# A minibinder against the Myxococcia protein RlpA

The binder covers an arginine-rich surface of RlpA, a probable endolytic peptidoglycan transglycosylase from Myxococcia. Exposed phenylalanines lie among the charged side chains, and a hydrophobic helix near the target's N-terminus runs alongside. The binder has 65 residues and four helices.

Target sequence: MTARRSRPLGRVALAVLLGAVAACSHAPRHAPDESPRRPSAEAPAASGEVGLASFYGKRFHGRRTASGARYDMNAMTCAHPRAPFGARLKVTDLENGRSVVVTVNDRGPFKRGRVVDLSRAAARKLGMIERGLARVRVERAD

Starting binder: QFDISYEDFVKLAKKALENLSKEEMIELLRKMKKGEGKASPYTTMFMHYMLAEVLDDEEIDEFLE

The two are predicted to dock like this:
Amino acid sequence: MTARRSRPLGRVALAVLLGAVAACSHAPRHAPDESPRRPSAEAPAASGEVGLASFYGKRFHGRRTASGARYDMNAMTCAHPRAPFGARLKVTDLENGRSVVVTVNDRGPFKRGRVVDLSRAAARKLGMIERGLARVRVERAD
Amino acid sequence: QFDISYEDFVKLAKKALENLSKEEMIELLRKMKKGEGKASPYTTMFMHYMLAEVLDDEEIDEFLE
């Protein structure tokens, strides 16, 4: 007997996969709160947000980001979970003291403990390529 | 332009995947990779979420190859 639970719960995944939350979209009619200066994006505290930085793998070059722009490994950009697209962030490596300024054009990272994903150019300038991960402070620079 | 919060997105993505095996997630990733040229921003984010959930950094590079 095939249990109903053996049927994949792919309806939500299918809706996300097709980019058509519309198949499920009759449910959420309320727009997310779109206030441009959203206070619930409780800005990183005045001292900034601390966590791990990583950087995009080379194979991401040319692929779409969440902003709709394509990722350019040579541009000074980053992914951030909440900062608005176009925001400028100062990322400081807490081990070597170097800083870079990057523009947000993507969402993520999604791996635990990571607070920003840097373009390869930004990671190189920060001096973190060989380490792969860097402990950083992230603050608004604009 | 972006309608859903990061937190709400993660909540929905976790729900979508909660009953899928790793094999099913990889197969879904293969389908999403084929369509990525015309994917919406939400589909792009979901693919990237799944890559991070299922694969380590080296495996992601191999998958995107």

All structures here are computed, and every verdict on binding comes from a prediction of interface quality, not a measurement. Each step makes one substitution in the best design so far and is compared with that design.

## Step 1: T44S

T44, in the binder's third helix, packs against the target's T65. Serine keeps the hydroxyl but lacks the methyl group.

Computed binding goes down sharply. The variant has no reliable docked position, so no new contacts can be described. The methyl probably supplies packing that a hydroxyl alone cannot. The starting design is kept.

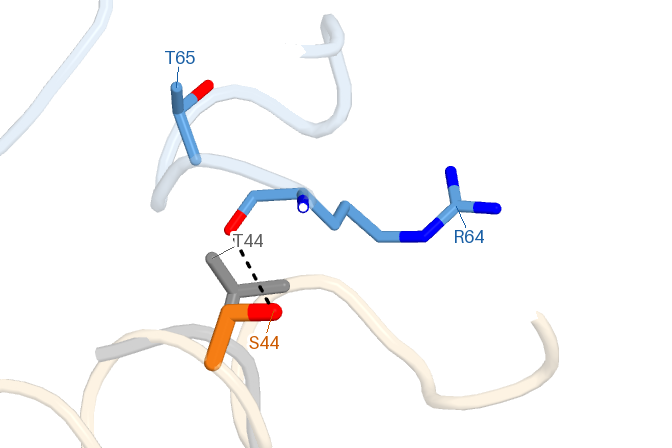
T44S beside target residues R64 and T65, with the old side chain in gray, the new one in orange and the target's residues in blue. In every panel, a dashed line is a polar contact in that particular model; the text follows the consensus of the predictions, so the two can differ.

## Step 2: A16G

A16 sits in the binder's first helix and rests against the target's A13. Glycine removes its side chain.

The modelled interface deteriorates badly, and the binder can no longer be placed with confidence. Glycine gives up a small hydrophobic contact and tends to destabilize helices, and either effect could be responsible. A16 stays.

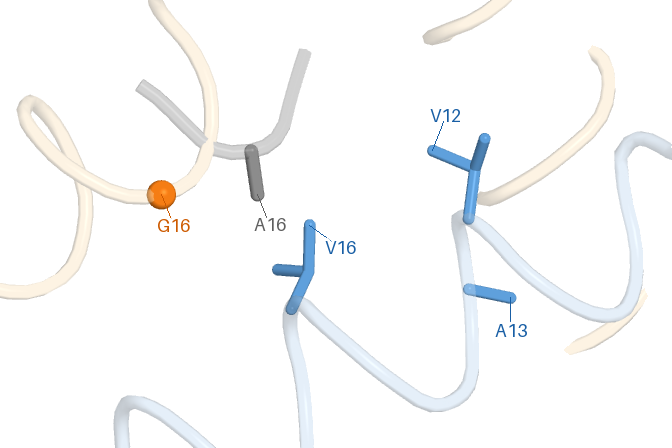
A16G with target residues V12, A13 and V16.

## Step 3: H48Q

From the third helix, the binder's H48 packs against the target's F60 and F110. Glutamine is also polar, but flexible and without a ring.

The substitution is predicted to diminish binding greatly, leaving no trustworthy model of the complex. A flat imidazole plausibly fits against these phenylalanines better than an amide does. The histidine is retained.

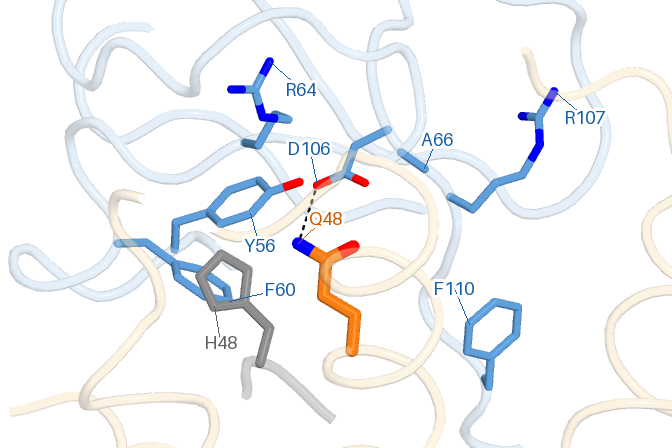
H48Q among target residues Y56, F60, R64, A66, D106, R107 and F110.

## Step 4: E7K

E7, in the binder's first helix, forms a salt bridge with the target's R82. Lysine reverses its charge.

A steep fall in computed binding follows, and the docking becomes uncertain. The likely cause is that an attraction to R82 has turned into a repulsion. The substitution is dropped.

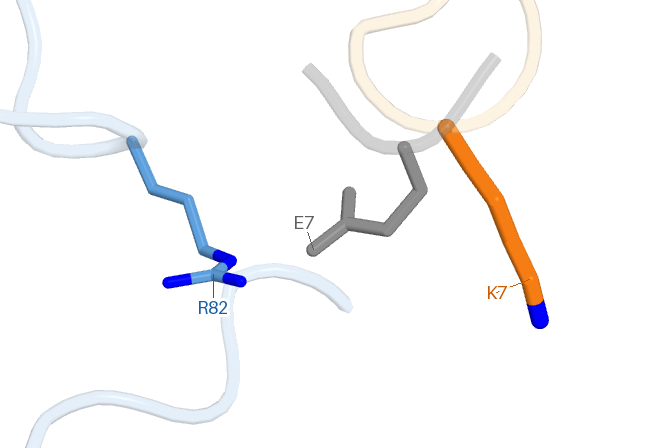
E7K near the target's R82, with the variant laid onto the earlier design's pose.

## Step 5: M32Q

M32 lies in the binder's second helix and has no consistent contact with the target. Glutamine is similar in length but polar.

The modelled interface deteriorates severely, with no dependable arrangement of the two chains. The contacts do not explain this, although methionine may help hold the binder's own helices together. M32 remains.

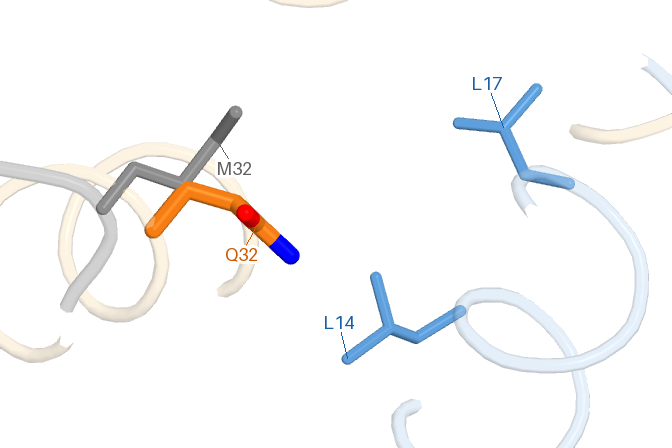
M32Q with target residues L14 and L17.

## Step 6: A39E

A39, in the loop between the binder's second and third helices, only grazes the target's R64. Glutamate adds length and a negative charge.

Computed binding goes down by a wide margin, and no convincing complex emerges. A nearby arginine is evidently not enough to make an acid useful. The slight original contact offers no explanation, though the loop may need a small residue here. Alanine is kept.

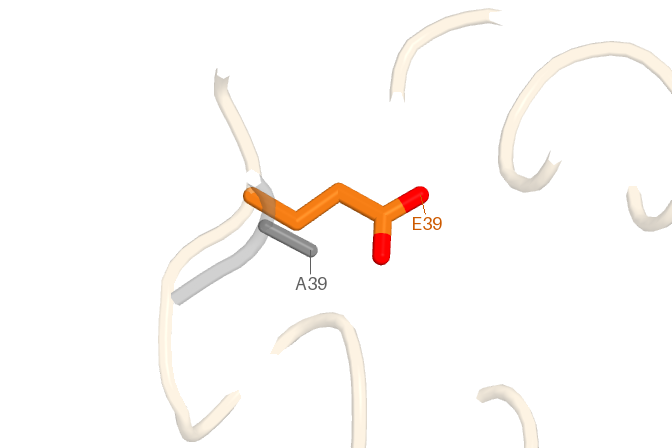
A39E laid onto the earlier design's pose, with no target residue close enough to be drawn.

## Step 7: D61F

The binder's D61, in the fourth helix, lies against the target's R59. Phenylalanine replaces the small acid with a large nonpolar ring.

This is predicted to diminish binding substantially, and the binder's position is left in doubt. Aspartate probably suits the positive surroundings of R59, even without a salt bridge, while the ring may be too bulky. The starting design stands.

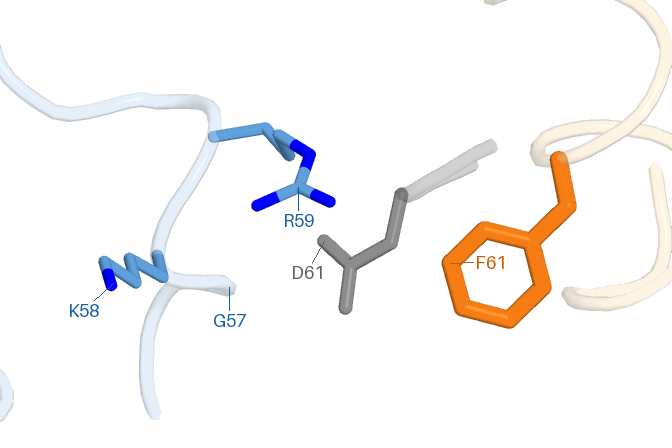
D61F near target residues G57, K58 and R59, with the variant laid onto the earlier design's pose.

## Step 8: G37E

G37, in the binder's second helix, hydrogen-bonds through its backbone to the target's R64. Glutamate puts a charged side chain where there was none.

The modelled interface improves greatly. E37 forms a salt bridge with the target's R70, a partner that glycine could not engage. That pairing probably accounts for much of the gain, and glutamate may also steady the helix. The G37E variant becomes the best design so far.

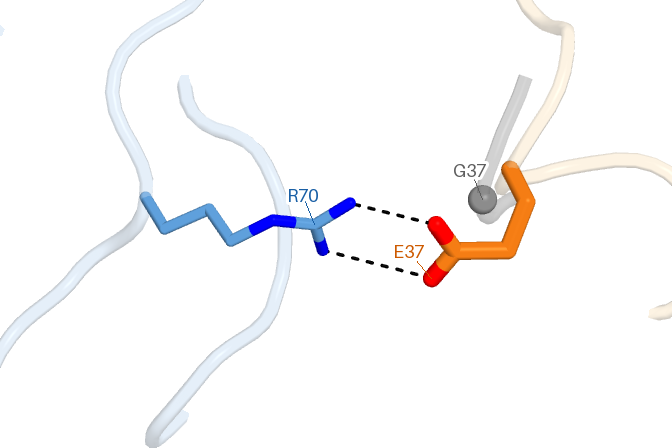
G37E with the target's R70.

## Step 9: K33I

K33, also in the binder's second helix, holds a positive charge close to the target's R63. Isoleucine is uncharged and branched.

Computed binding drops heavily, and the prediction yields no reliable binding mode. The contacts do not account for this, since removing a like charge should relieve repulsion. Lysine may matter to the binder's own helix or solvent-facing surface. K33 stays.

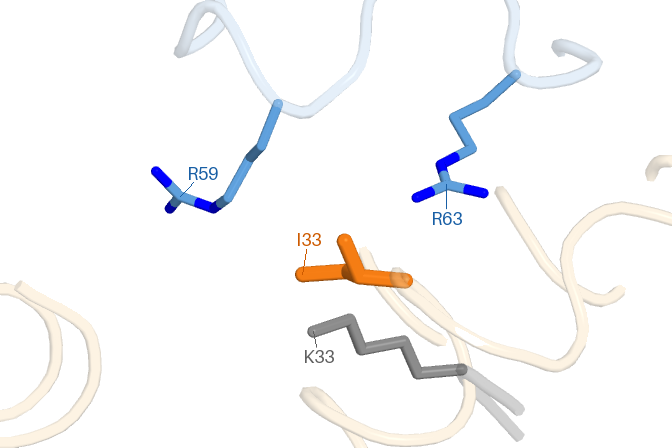
K33I with target residues R59 and R63.

## Step 10: T44W

The binder's T44, which packs on the target's T65, is exchanged for tryptophan, the largest side chain.

The result is a major deterioration of the modelled interface, with no credible placement of the binder. The indole probably needs more room than the site offers. Together with the serine result, this suggests a narrow range of acceptable sizes. The G37E design is unchanged.

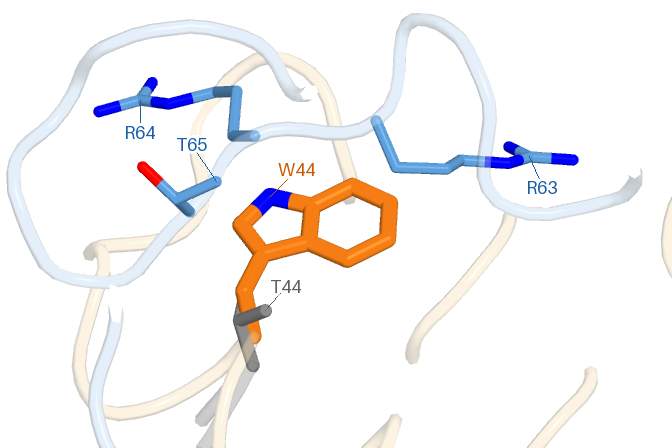
T44W against target residues R63, R64 and T65.

## Step 11: F9S

F9, in the binder's first helix, packs against the target's F110. Serine trades the ring for a small polar group.

The substitution is predicted to diminish binding markedly, and the model fails to settle on a confident complex. Serine likely leaves a gap in the hydrophobic cover around F110, and may loosen the binder's core too. F9 is retained.

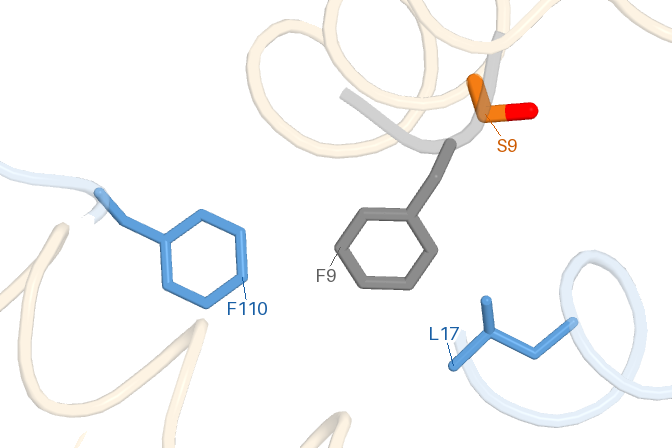
F9S with target residues L17 and F110, the variant laid onto the earlier design's pose.

## Step 12: E65Q

E65, the binder's C-terminal residue, packs on the target's R59 and forms a salt bridge with it. Glutamine keeps the shape without the charge.

Computed binding is essentially unchanged. Q65 still lies against R59, but the salt bridge is gone. An ion pair at a mobile, exposed chain end probably contributes little. The substitution is not carried forward.

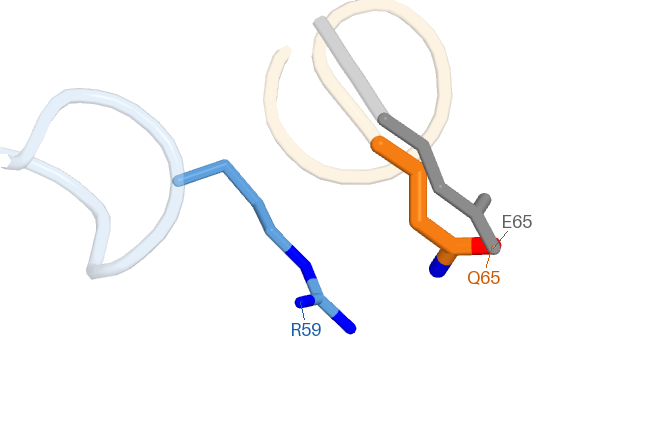
E65Q with the target's R59.

## Step 13: E36R

E36, in the binder's second helix, makes a salt bridge with the target's R63. Arginine brings the opposite charge.

The modelled interface deteriorates drastically, and the docking can no longer be trusted. Losing the salt bridge is a likely cause, perhaps compounded by setting one arginine against another. E36 remains.

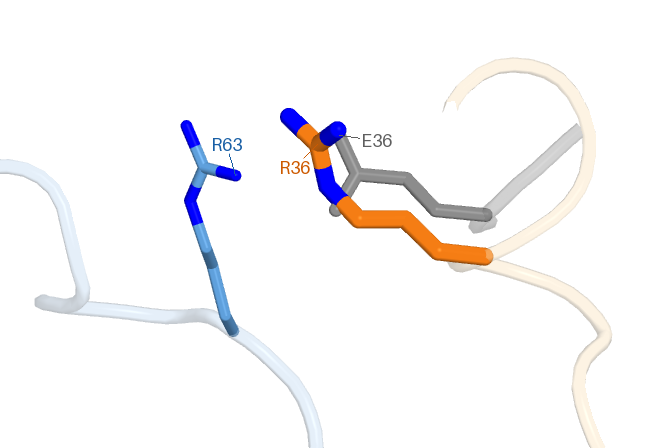
E36R with the target's R63.

## Step 14: F46M

F46, in the binder's third helix, packs against L17 of the target's hydrophobic helix. Methionine is also nonpolar, but slimmer and more flexible.

Down goes computed binding, by a large amount, with no well-defined complex to inspect. Hydrophobicity alone seems insufficient, and the broad, rigid ring may be needed to fill the space beside L17. Phenylalanine is kept.

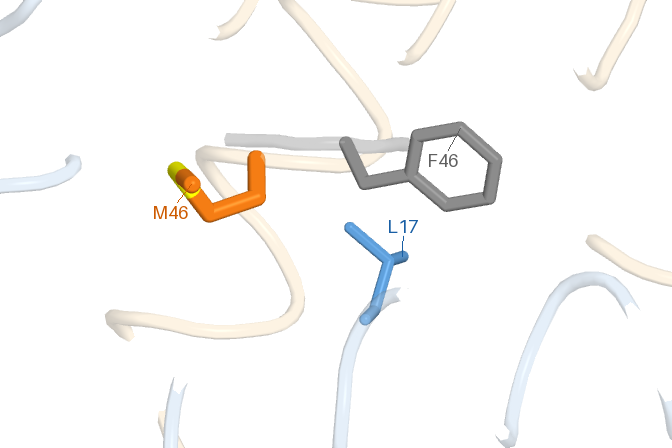
F46M near the target's L17, with the variant laid onto the earlier design's pose.

## Step 15: E36N

The binder's E36, the salt-bridge partner of the target's R63, becomes asparagine, which is shorter and neutral.

This is predicted to diminish binding strongly, and the binder's placement is unresolved. Since a neutral residue fares badly as well as a positive one, repulsion alone is an unlikely explanation. The position appears to need glutamate's negative charge, and perhaps its reach. The G37E design stands.

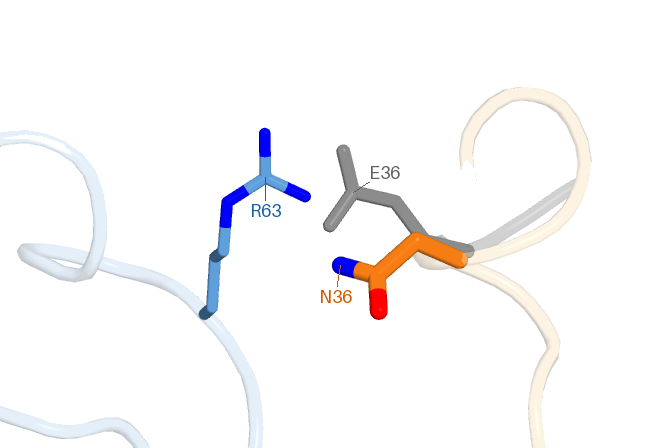
E36N with the target's R63.

## Step 16: Y6F

Y6, in the binder's first helix, packs against the target's P81, R82 and F110 and hydrogen-bonds to the backbone of the target's P109. Phenylalanine lacks the hydroxyl.

The substitution is predicted to boost binding. F6 keeps the packing on P81 and F110 and adds the target's G108, while giving up R82 and the hydrogen bond. Elsewhere, the binder's V10 now meets F110, and the binder's M45 and A52 lose touch with it. The binder's L28 also reaches the target's G10.

Without the hydroxyl, the ring may settle more comfortably against these loops, with a repacking that outweighs the lost bond. The best design so far now carries G37E and Y6F.

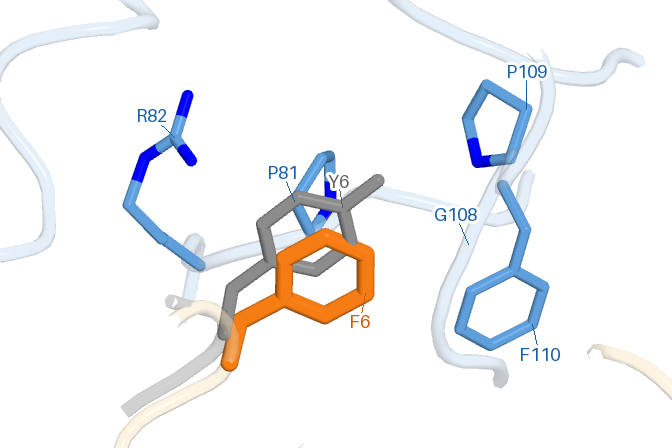
Y6F among target residues P81, R82, G108, P109 and F110.

## Step 17: T44I

The binder's T44, in contact with the target's T65, is replaced by isoleucine, which is likewise β-branched but slightly larger and nonpolar.

Computed binding goes up. I44 packs on both R64 and T65 of the target, and the binder's E36 and A39 gain backbone hydrogen bonds to R64. Read alongside serine and tryptophan, this suggests that the site favors a medium-sized, branched side chain and has no need of the hydroxyl. T44I is carried forward.

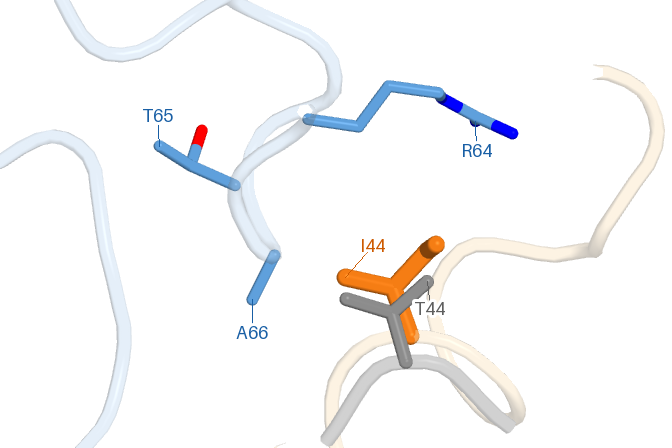
T44I with target residues R64, T65 and A66.

## The resulting design

The best design overall combines Y6F, G37E and T44I. Its modelled interface is confidently predicted and much improved over the start.

Final sequence: QFDISFEDFVKLAKKALENLSKEEMIELLRKMKKGEEKASPYTIMFMHYMLAEVLDDEEIDEFLE

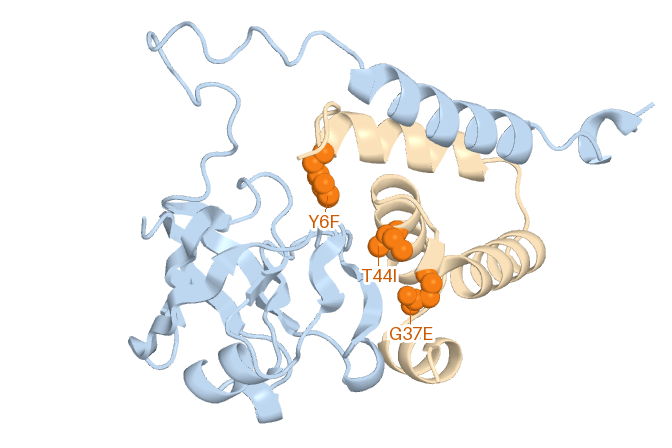
The whole final complex, with the target in pale blue, the binder in pale orange and the side chains that differ from the start as orange spheres.

## What the predictions favor on this target

The predictions favor hydrophobic cover for the target's exposed phenylalanines. The binder's F6, F9, V10 and Y49 gather around F110, while its H48, L51, I60 and L64 lie on F60. Rings are preferred at binder positions 9 and 48, and phenylalanine over tyrosine at 6. The other residues in these groups are untested. Against the target's hydrophobic helix, the binder does better with F46 and A16 than with slimmer replacements.

They also favor acids placed to meet particular arginines: binder E7 with target R82, E36 with R63, and E37 with R70. The binder's D61 is worth keeping beside the target's R59, whereas the charge on its terminal E65 appears dispensable.

At the target's R64 and T65, the preferred arrangement is isoleucine at binder position 44, with backbone hydrogen bonds to R64 from binder residues 36, 37 and 39.

The changes to avoid are positive charge at binder position 7, loss of the acid at 36, and a very small or very large side chain at 44. The binder's M32, K33 and A39 also deserve caution, since the replacements tried sharply lower computed binding for reasons their contacts do not reveal.